Scientist: What is the target?

Colleague: A DUF4440 domain-containing protein from Cystobacterineae, possibly just one domain of it. The site is a stretch of strands, with a neighbouring loop and the start of the chain.

Scientist: Here is the target sequence: MVEDFHKRIRWKDFRGAARHLVPERREAFLRARAELHDERDLTISDFEVLDAQLTADGMRAFVTTRLQWMRLPSPSEQTATVTEEYLYVQQEKTWQLERMLDGPFAGELP

And the starting nanobody, numbered sequentially along its chain: QVQLQESGGGLVQAGGSLRLSCAASGSSISGNVAGWYRQAPGKQREFVAISLLGGTIYAGSVKGRFTISRDNAKNTVYLQMNSLEPEDTAVYYCNVLAGRREYWGQGTQVTVSA

Predicted complex (target, then binder):
Amino acid sequence: MVEDFHKRIRWKDFRGAARHLVPERREAFLRARAELHDERDLTISDFEVLDAQLTADGMRAFVTTRLQWMRLPSPSEQTATVTEEYLYVQQEKTWQLERMLDGPFAGELP
Amino acid sequence: QVQLQESGGGLVQAGGSLRLSCAASGSSISGNVAGWYRQAPGKQREFVAISLLGGTIYAGSVKGRFTISRDNAKNTVYLQMNSLEPEDTAVYYCNVLAGRREYWGQGTQVTVSA
């Protein structure tokens, strides 16, 4: 789930990546990819899971990931350590990303 | 109350393999979150792998080399460690979330020699 989201972003399969998000964030996420021209301009150079912690009820996961990316026209590679908040949706038996406050999608997943 | 006992650690040469076991008693691990953490001398305890409902998560440093698994009939969690490196040397701890509580084992030493 975590790895598939990041792999699909790296492969620029933004529709596939969006299926990992909670439903209410999917359309806005995809719109932002088009508005920023991320198919051309965003390059993810690395991602690494550093930590994972769950709430005691086992229904939320806080995954710490280090991301490296570049977004044209800026030539600078950027790095951030981000916390990704996942919710287990029992009806679908899936983990869905609800929040990510930093990284290349800052402001899009509050 | 859940009690956890790790086993399977030891000394192995780089490139070798070990399988760690975490036997649980006092409650079933079926349907519970279980994981592995490790601590090397002078370092903070770090995440290795966790088995969730509907999936697994691995630390980037062990992905592709380590596999977490379970045997619910034996009430046991495993960590298969392949392609071991000296940097994997640590005390390995298993962890289970059960009944809204977090349980830890006592740890098993893994030493990987060059």
């Amino acid at each position: 789930m975590v790895e598939d989201f990041h792999k699909r972003i790296r492969w620029k399969d933004f529709r596939g990546a969006a299926r990992h998000l909670v439903p209410e964030r999917r359309e806005a996420f995809l719109r932002a990819r088009a508005e920023l021209h991320d198919e051309r301009d965003l390059t993810i150079s690395d991602f690494e899971v550093l930590d994972a912690q769950l709430t005691a009820d086992g229904m939320r996961a806080f995954v710490t990931t280090r991301l490296q990316w570049m977004r044209l026209p800026s030539p600078s590679e950027q790095t951030a350590t981000v916390t990704e908040e996942y919710l287990y949706v029992q009806q679908e038996k899936t983990w869905q990303l609800e929040r990510m406050l930093d990284g290349p999608f800052a402001g899009e997943l509050p | 109350q859940v009690q956890l006992q790790e086993s399977g650690g030891g000394l192995v040469q780089a490139g070798g393999s070990l399988r760690l076991s975490c036997a649980a008693s006092g409650s079933s691990i079926s349907g519970n979150v279980a994981g592995w953490y490790r601590q090397a001398p002078g370092k903070q305890r770090e995440f290795v792998a966790i088995s969730l409902l509907g999936g697994t998560i691995y630390a980037g440093s062990v992905k592709g080399r380590f596999t977490i698994s379970r045997d619910n009939a034996k009430n046991t969690v495993y960590l298969q460690m392949n392609s071991l490196e000296p940097e994997d040397t640590a005390v390995y701890y298993c962890n289970v979330l059960a009944g809204r509580r977090e349980y830890w084992g006592q740890g098993t030493q893994v030493t990987v020699s060059a």

How do they meet?

Colleague: The binder's framework Y37 and G60 hydrogen-bond to the target's backbone, and its K63 forms a salt bridge with target E3. Its CDR loops add mostly nonpolar contacts. All the structures and binding effects here come from prediction, with no laboratory measurement behind them.

Scientist: In the first round, is binding impaired by T56→D?

Colleague: Yes, predicted binding is severely impaired. This CDR2 threonine has no steady contact with the target, yet the aspartate variant has no reliable pose. The contacts don't explain why.

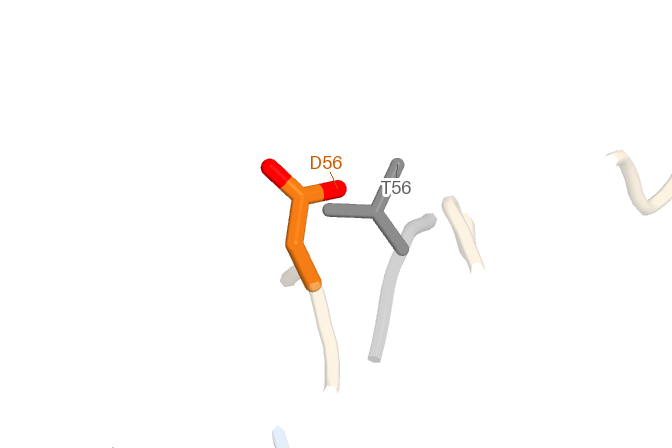
T56→D, with no target residue close enough to draw; close-ups show old side chains in gray, new ones in orange and target residues in blue. Throughout, dashed lines are the polar contacts of just the one model drawn; the text goes by what most predictions agree on, which may be fewer bonds.

Scientist: Does L97→K strengthen the binder's hold?

Colleague: No, predicted binding gets weaker. In CDR3, the leucine grazes target L54, T55 and A56. Lysine rests against L54, but its charge may go without a partner there.

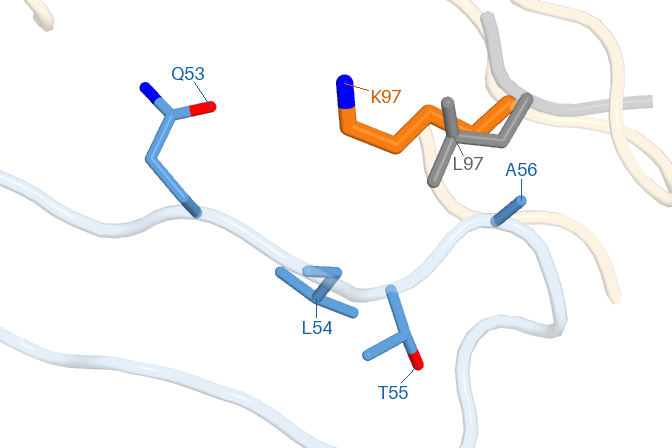
L97→K beside target Q53, L54, T55 and A56.

Scientist: Does V33→L + L97→T reduce affinity?

Colleague: Yes, predicted affinity falls sharply, and the pose becomes uncertain. The binder's V33, in CDR1, sits against target L54, so a larger leucine might crowd it. Threonine also shortens position 97, and the two effects can't be separated.

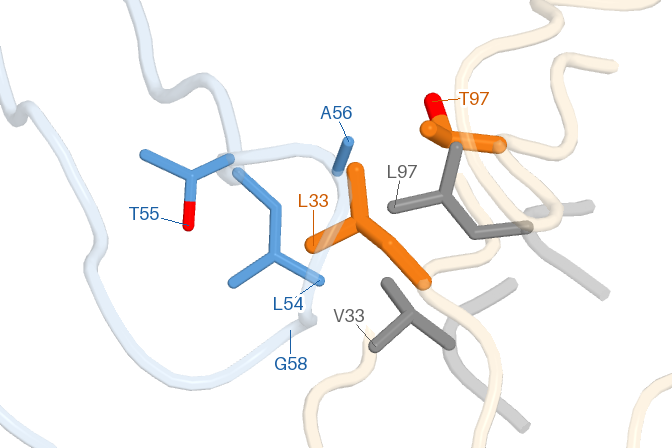
V33→L + L97→T near target L54, T55, A56 and G58.

Scientist: Is binding impaired by I57→E?

Colleague: Yes, badly, in the prediction. This CDR2 isoleucine lies against target M1 and A52, while glutamate gives no dependable pose. Burying a charge among nonpolar groups is probably too costly.

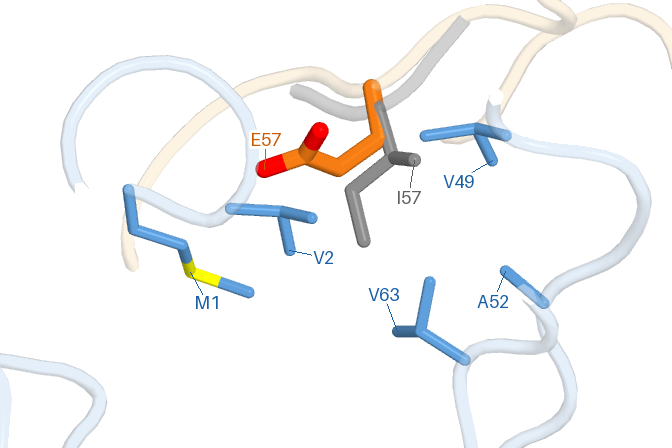
I57→E laid onto the earlier pose, near target M1, V2, V49, A52 and V63.

Scientist: Does L52→K strengthen the hold?

Colleague: No, modelled binding gets much weaker, with no settled pose. The binder's L52, also in CDR2, touches target L54 and W95, a greasy surface that likely suits leucine better than a charged amine.

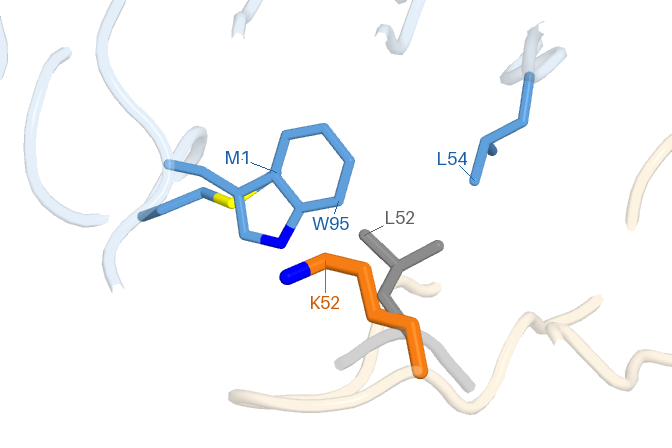
L52→K laid onto the earlier pose, near target M1, L54 and W95.

Scientist: Does I57→D reduce affinity?

Colleague: Yes, expected affinity drops steeply, and no reliable pose emerges. Like glutamate, aspartate would bring a carboxylate to target M1 and A52, with even less hydrocarbon to cover them.

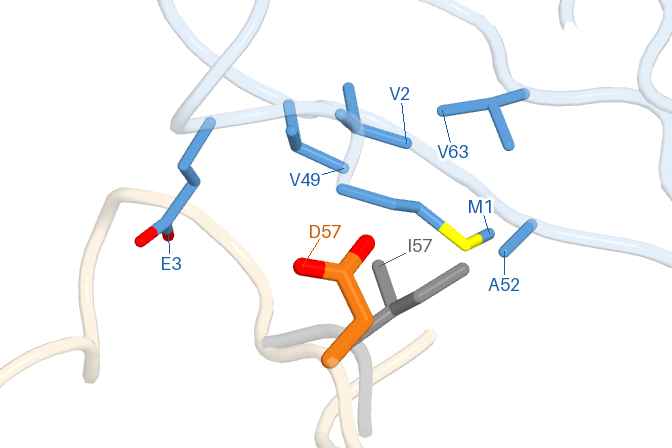
I57→D laid onto the earlier pose, near target M1, V2, E3, V49, A52 and V63.

Scientist: Is binding impaired by L52→N + I57→P?

Colleague: Yes, the prediction is far worse and the pose doubtful. Asparagine puts a polar group by target L54 and W95, while proline constrains the backbone by target M1 and A52. Either or both could be responsible.

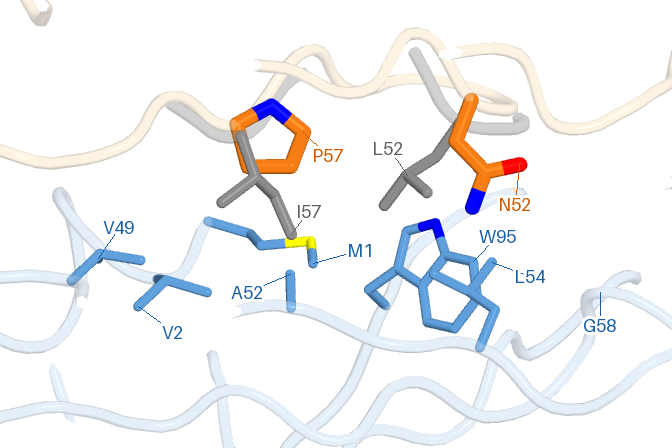
L52→N + I57→P laid onto the earlier pose, with target M1, V2, V49, A52, L54 and W95 nearby.

Scientist: Does I57→F strengthen the hold?

Colleague: No, predicted binding gets far weaker, without a trustworthy pose. Phenylalanine is nonpolar too, so the space by target M1 and A52 seems to select for shape as well.

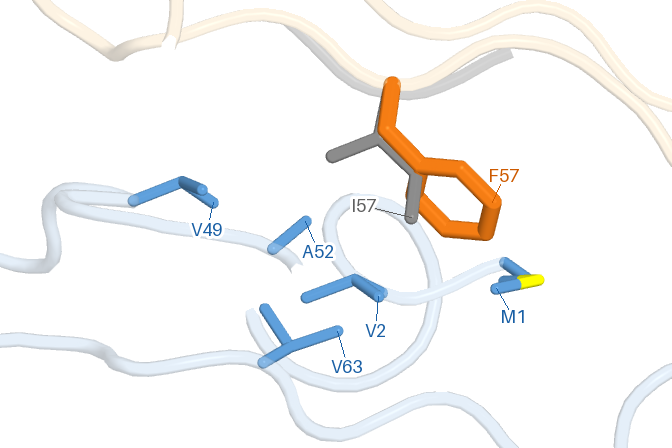
I57→F laid onto the earlier pose, near target M1, V2, V49, A52 and V63.

Scientist: Does L52→A reduce affinity?

Colleague: Yes, computed affinity decreases, and the pose is uncertain. A methyl group probably can't replace leucine's reach toward target L54 and W95.

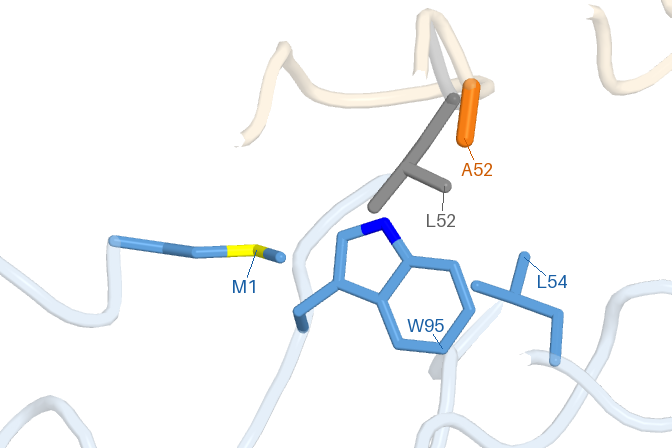
L52→A near target M1, L54 and W95.

Scientist: Is binding impaired by L53→I?

Colleague: Not at all; predicted binding is enhanced. This CDR2 leucine touches target Y88, and its backbone hydrogen-bonds to target W95. Isoleucine keeps both and also nestles against W95, perhaps because it branches closer to the backbone. This becomes the best design so far, and edits now build on it.

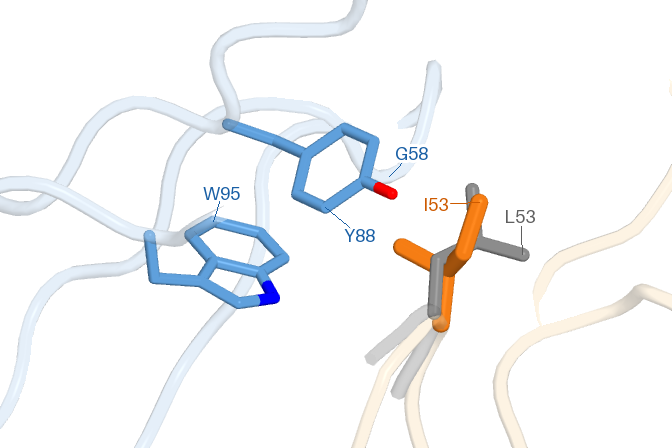
L53→I beside target G58, Y88 and W95.

Scientist: Does L97→V strengthen the hold?

Colleague: No, modelled binding gets weaker. Valine settles against target A56, but may be too short to span the stretch from L54 that leucine brushes. The binder's I53 also stops packing against target W95.

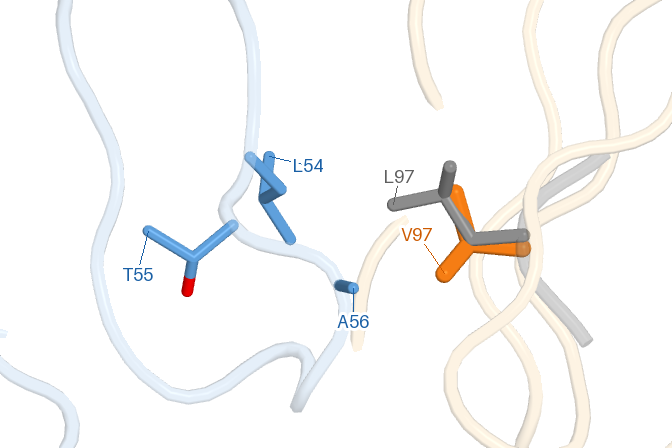
L97→V beside target L54, T55 and A56.

Scientist: Does I53→K reduce affinity?

Colleague: Yes, predicted affinity falls greatly, with no dependable pose. Lysine can pair with aromatic rings, but here its long, charged chain seems a poor substitute for isoleucine against target Y88 and W95.

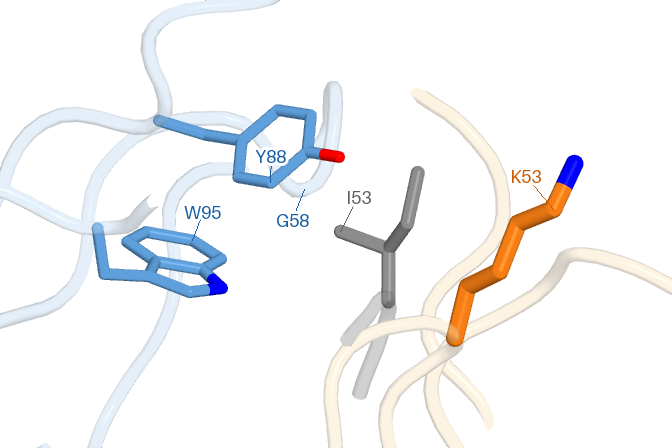
I53→K laid onto the earlier pose, near target G58, Y88 and W95.

Scientist: Is binding impaired by I57→L?

Colleague: Yes, it's predicted to be impaired. Contact shifts from target M1 and A52 to target V2 and V63, and the binder's L52 comes away from target L54. Even an isomer seems to disturb the fit.

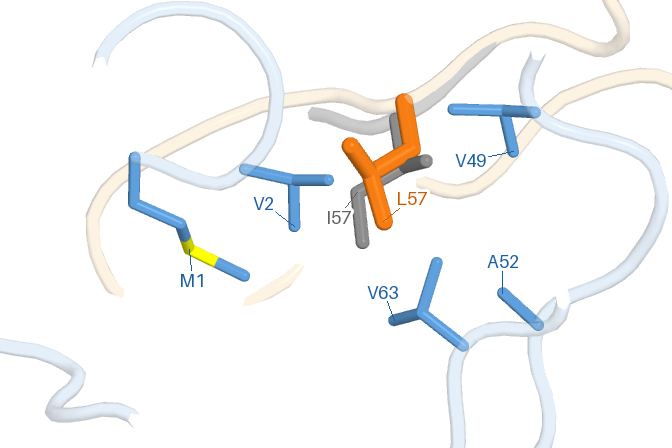
I57→L among target M1, V2, V49, A52 and V63.

Scientist: Does I53→D + L97→S strengthen the hold?

Colleague: No, expected binding gets much weaker, and the pose is unresolved. Aspartate would put a charge against target Y88 and W95, and serine offers less surface to target L54, T55 and A56. Neither can be singled out.

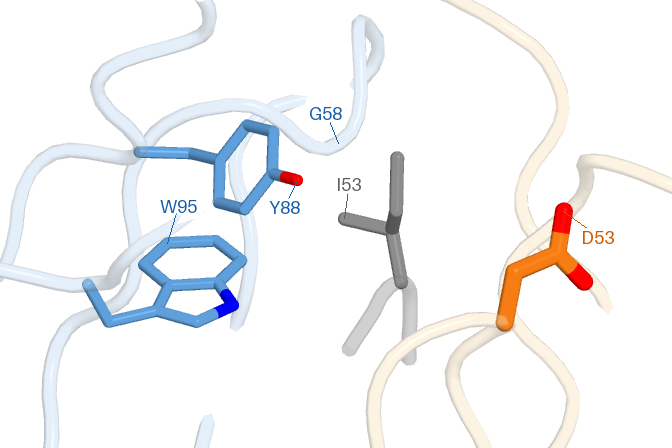
I53→D laid onto the earlier pose, near target G58, Y88 and W95.

Scientist: Does I53→W reduce affinity?

Colleague: Yes, modelled affinity drops sharply, leaving no reliable pose. Tryptophan could in principle stack with target Y88 and W95, but it may be too bulky for isoleucine's place.

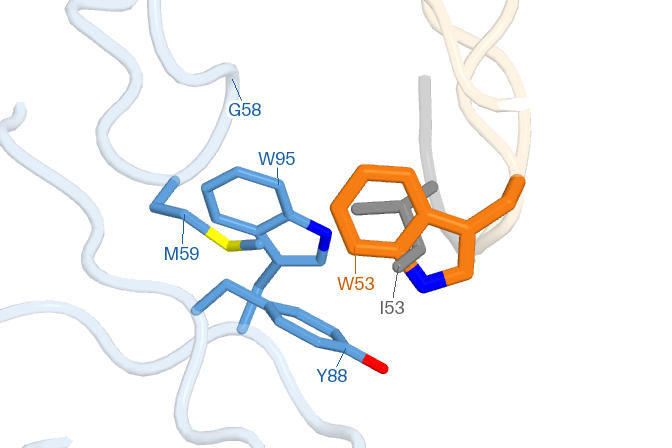
I53→W laid onto the earlier pose, near target G58, M59, Y88 and W95.

Scientist: Is binding impaired by L97→H?

Colleague: Not at all; predicted binding is enhanced. Where leucine only skims the target, histidine lies against its L54, A56 and G58 and hydrogen-bonds to the backbone of its T55. A flat ring with polar nitrogens seems to suit this loop.

The rest of the interface shifts too. The binder's I53 gains target K93, its I57 gains target V49, and its E102 gains target A56. Meanwhile its L52 loses target L54, and its I53 loses both packing and hydrogen bond with target W95. With I53 and H97, this is now the best design so far.

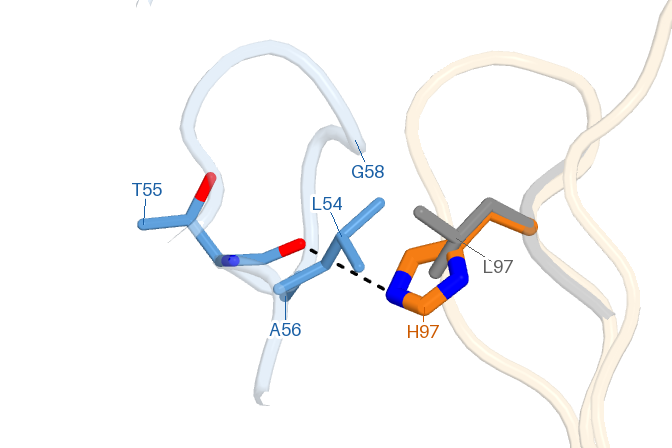
L97→H, with the old binder laid onto the new pose, beside target L54, T55, A56 and G58.

Scientist: Does I50→L + Y58→I strengthen the hold?

Colleague: Yes, it strengthens predicted binding, and both CDR2 edits are kept. The binder's I50 only grazes target A52 and L54, whereas leucine sits firmly against L54. Its position 58 hardly touches target V49 before or after, and its E102 leaves target A56. Better cover of L54 is a plausible reason, but neither edit is tested alone.

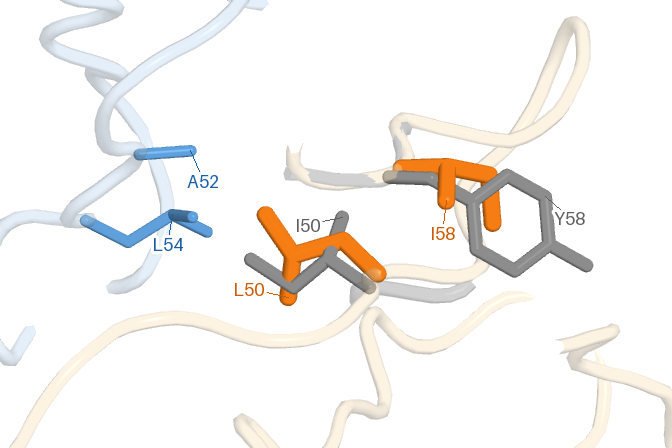
I50→L + Y58→I, with target A52 and L54.

Scientist: Which design is best overall?

Colleague: The one carrying I50→L + L53→I + Y58→I + L97→H. Its predicted binding is far better than the start's, and its modelled interface is confident.

Its sequence is: QVQLQESGGGLVQAGGSLRLSCAASGSSISGNVAGWYRQAPGKQREFVALSLIGGTIIAGSVKGRFTISRDNAKNTVYLQMNSLEPEDTAVYYCNVHAGRREYWGQGTQVTVSA

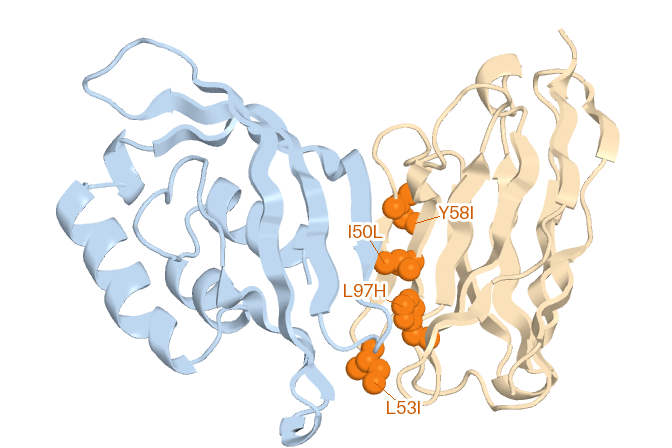
The final complex, target in pale blue and binder in pale orange, with side chains that differ from the start as orange spheres.

Scientist: So what does this target want from a binder?

Colleague: The predictions favor closely fitted, medium-sized nonpolar side chains. The binder's V33 and L50 cover target L54, its L52 meets target M1, its I53 meets target Y88 and K93, and its I57 meets target V2 and V49. At binder position 97 they favor histidine, which packs along the target's loop and, in the final model, hydrogen-bonds to the backbone of T55 and A56.

Other contacts are never tested by edits. The binder's F47 lies on target V49, D51 and A52, its Y37 and G60 bond to the target's backbone, and its K63 pairs with target E3. Its R100 touches target D57 and M59 and hydrogen-bonds to target Q90.

In the binder, the predictions disfavor the charges tried at 52, 53, 56, 57 and 97, large rings at 53 and 57, and trimming 52 to alanine or 97 to valine. Even branching matters, with isoleucine favored over leucine at both 53 and 57.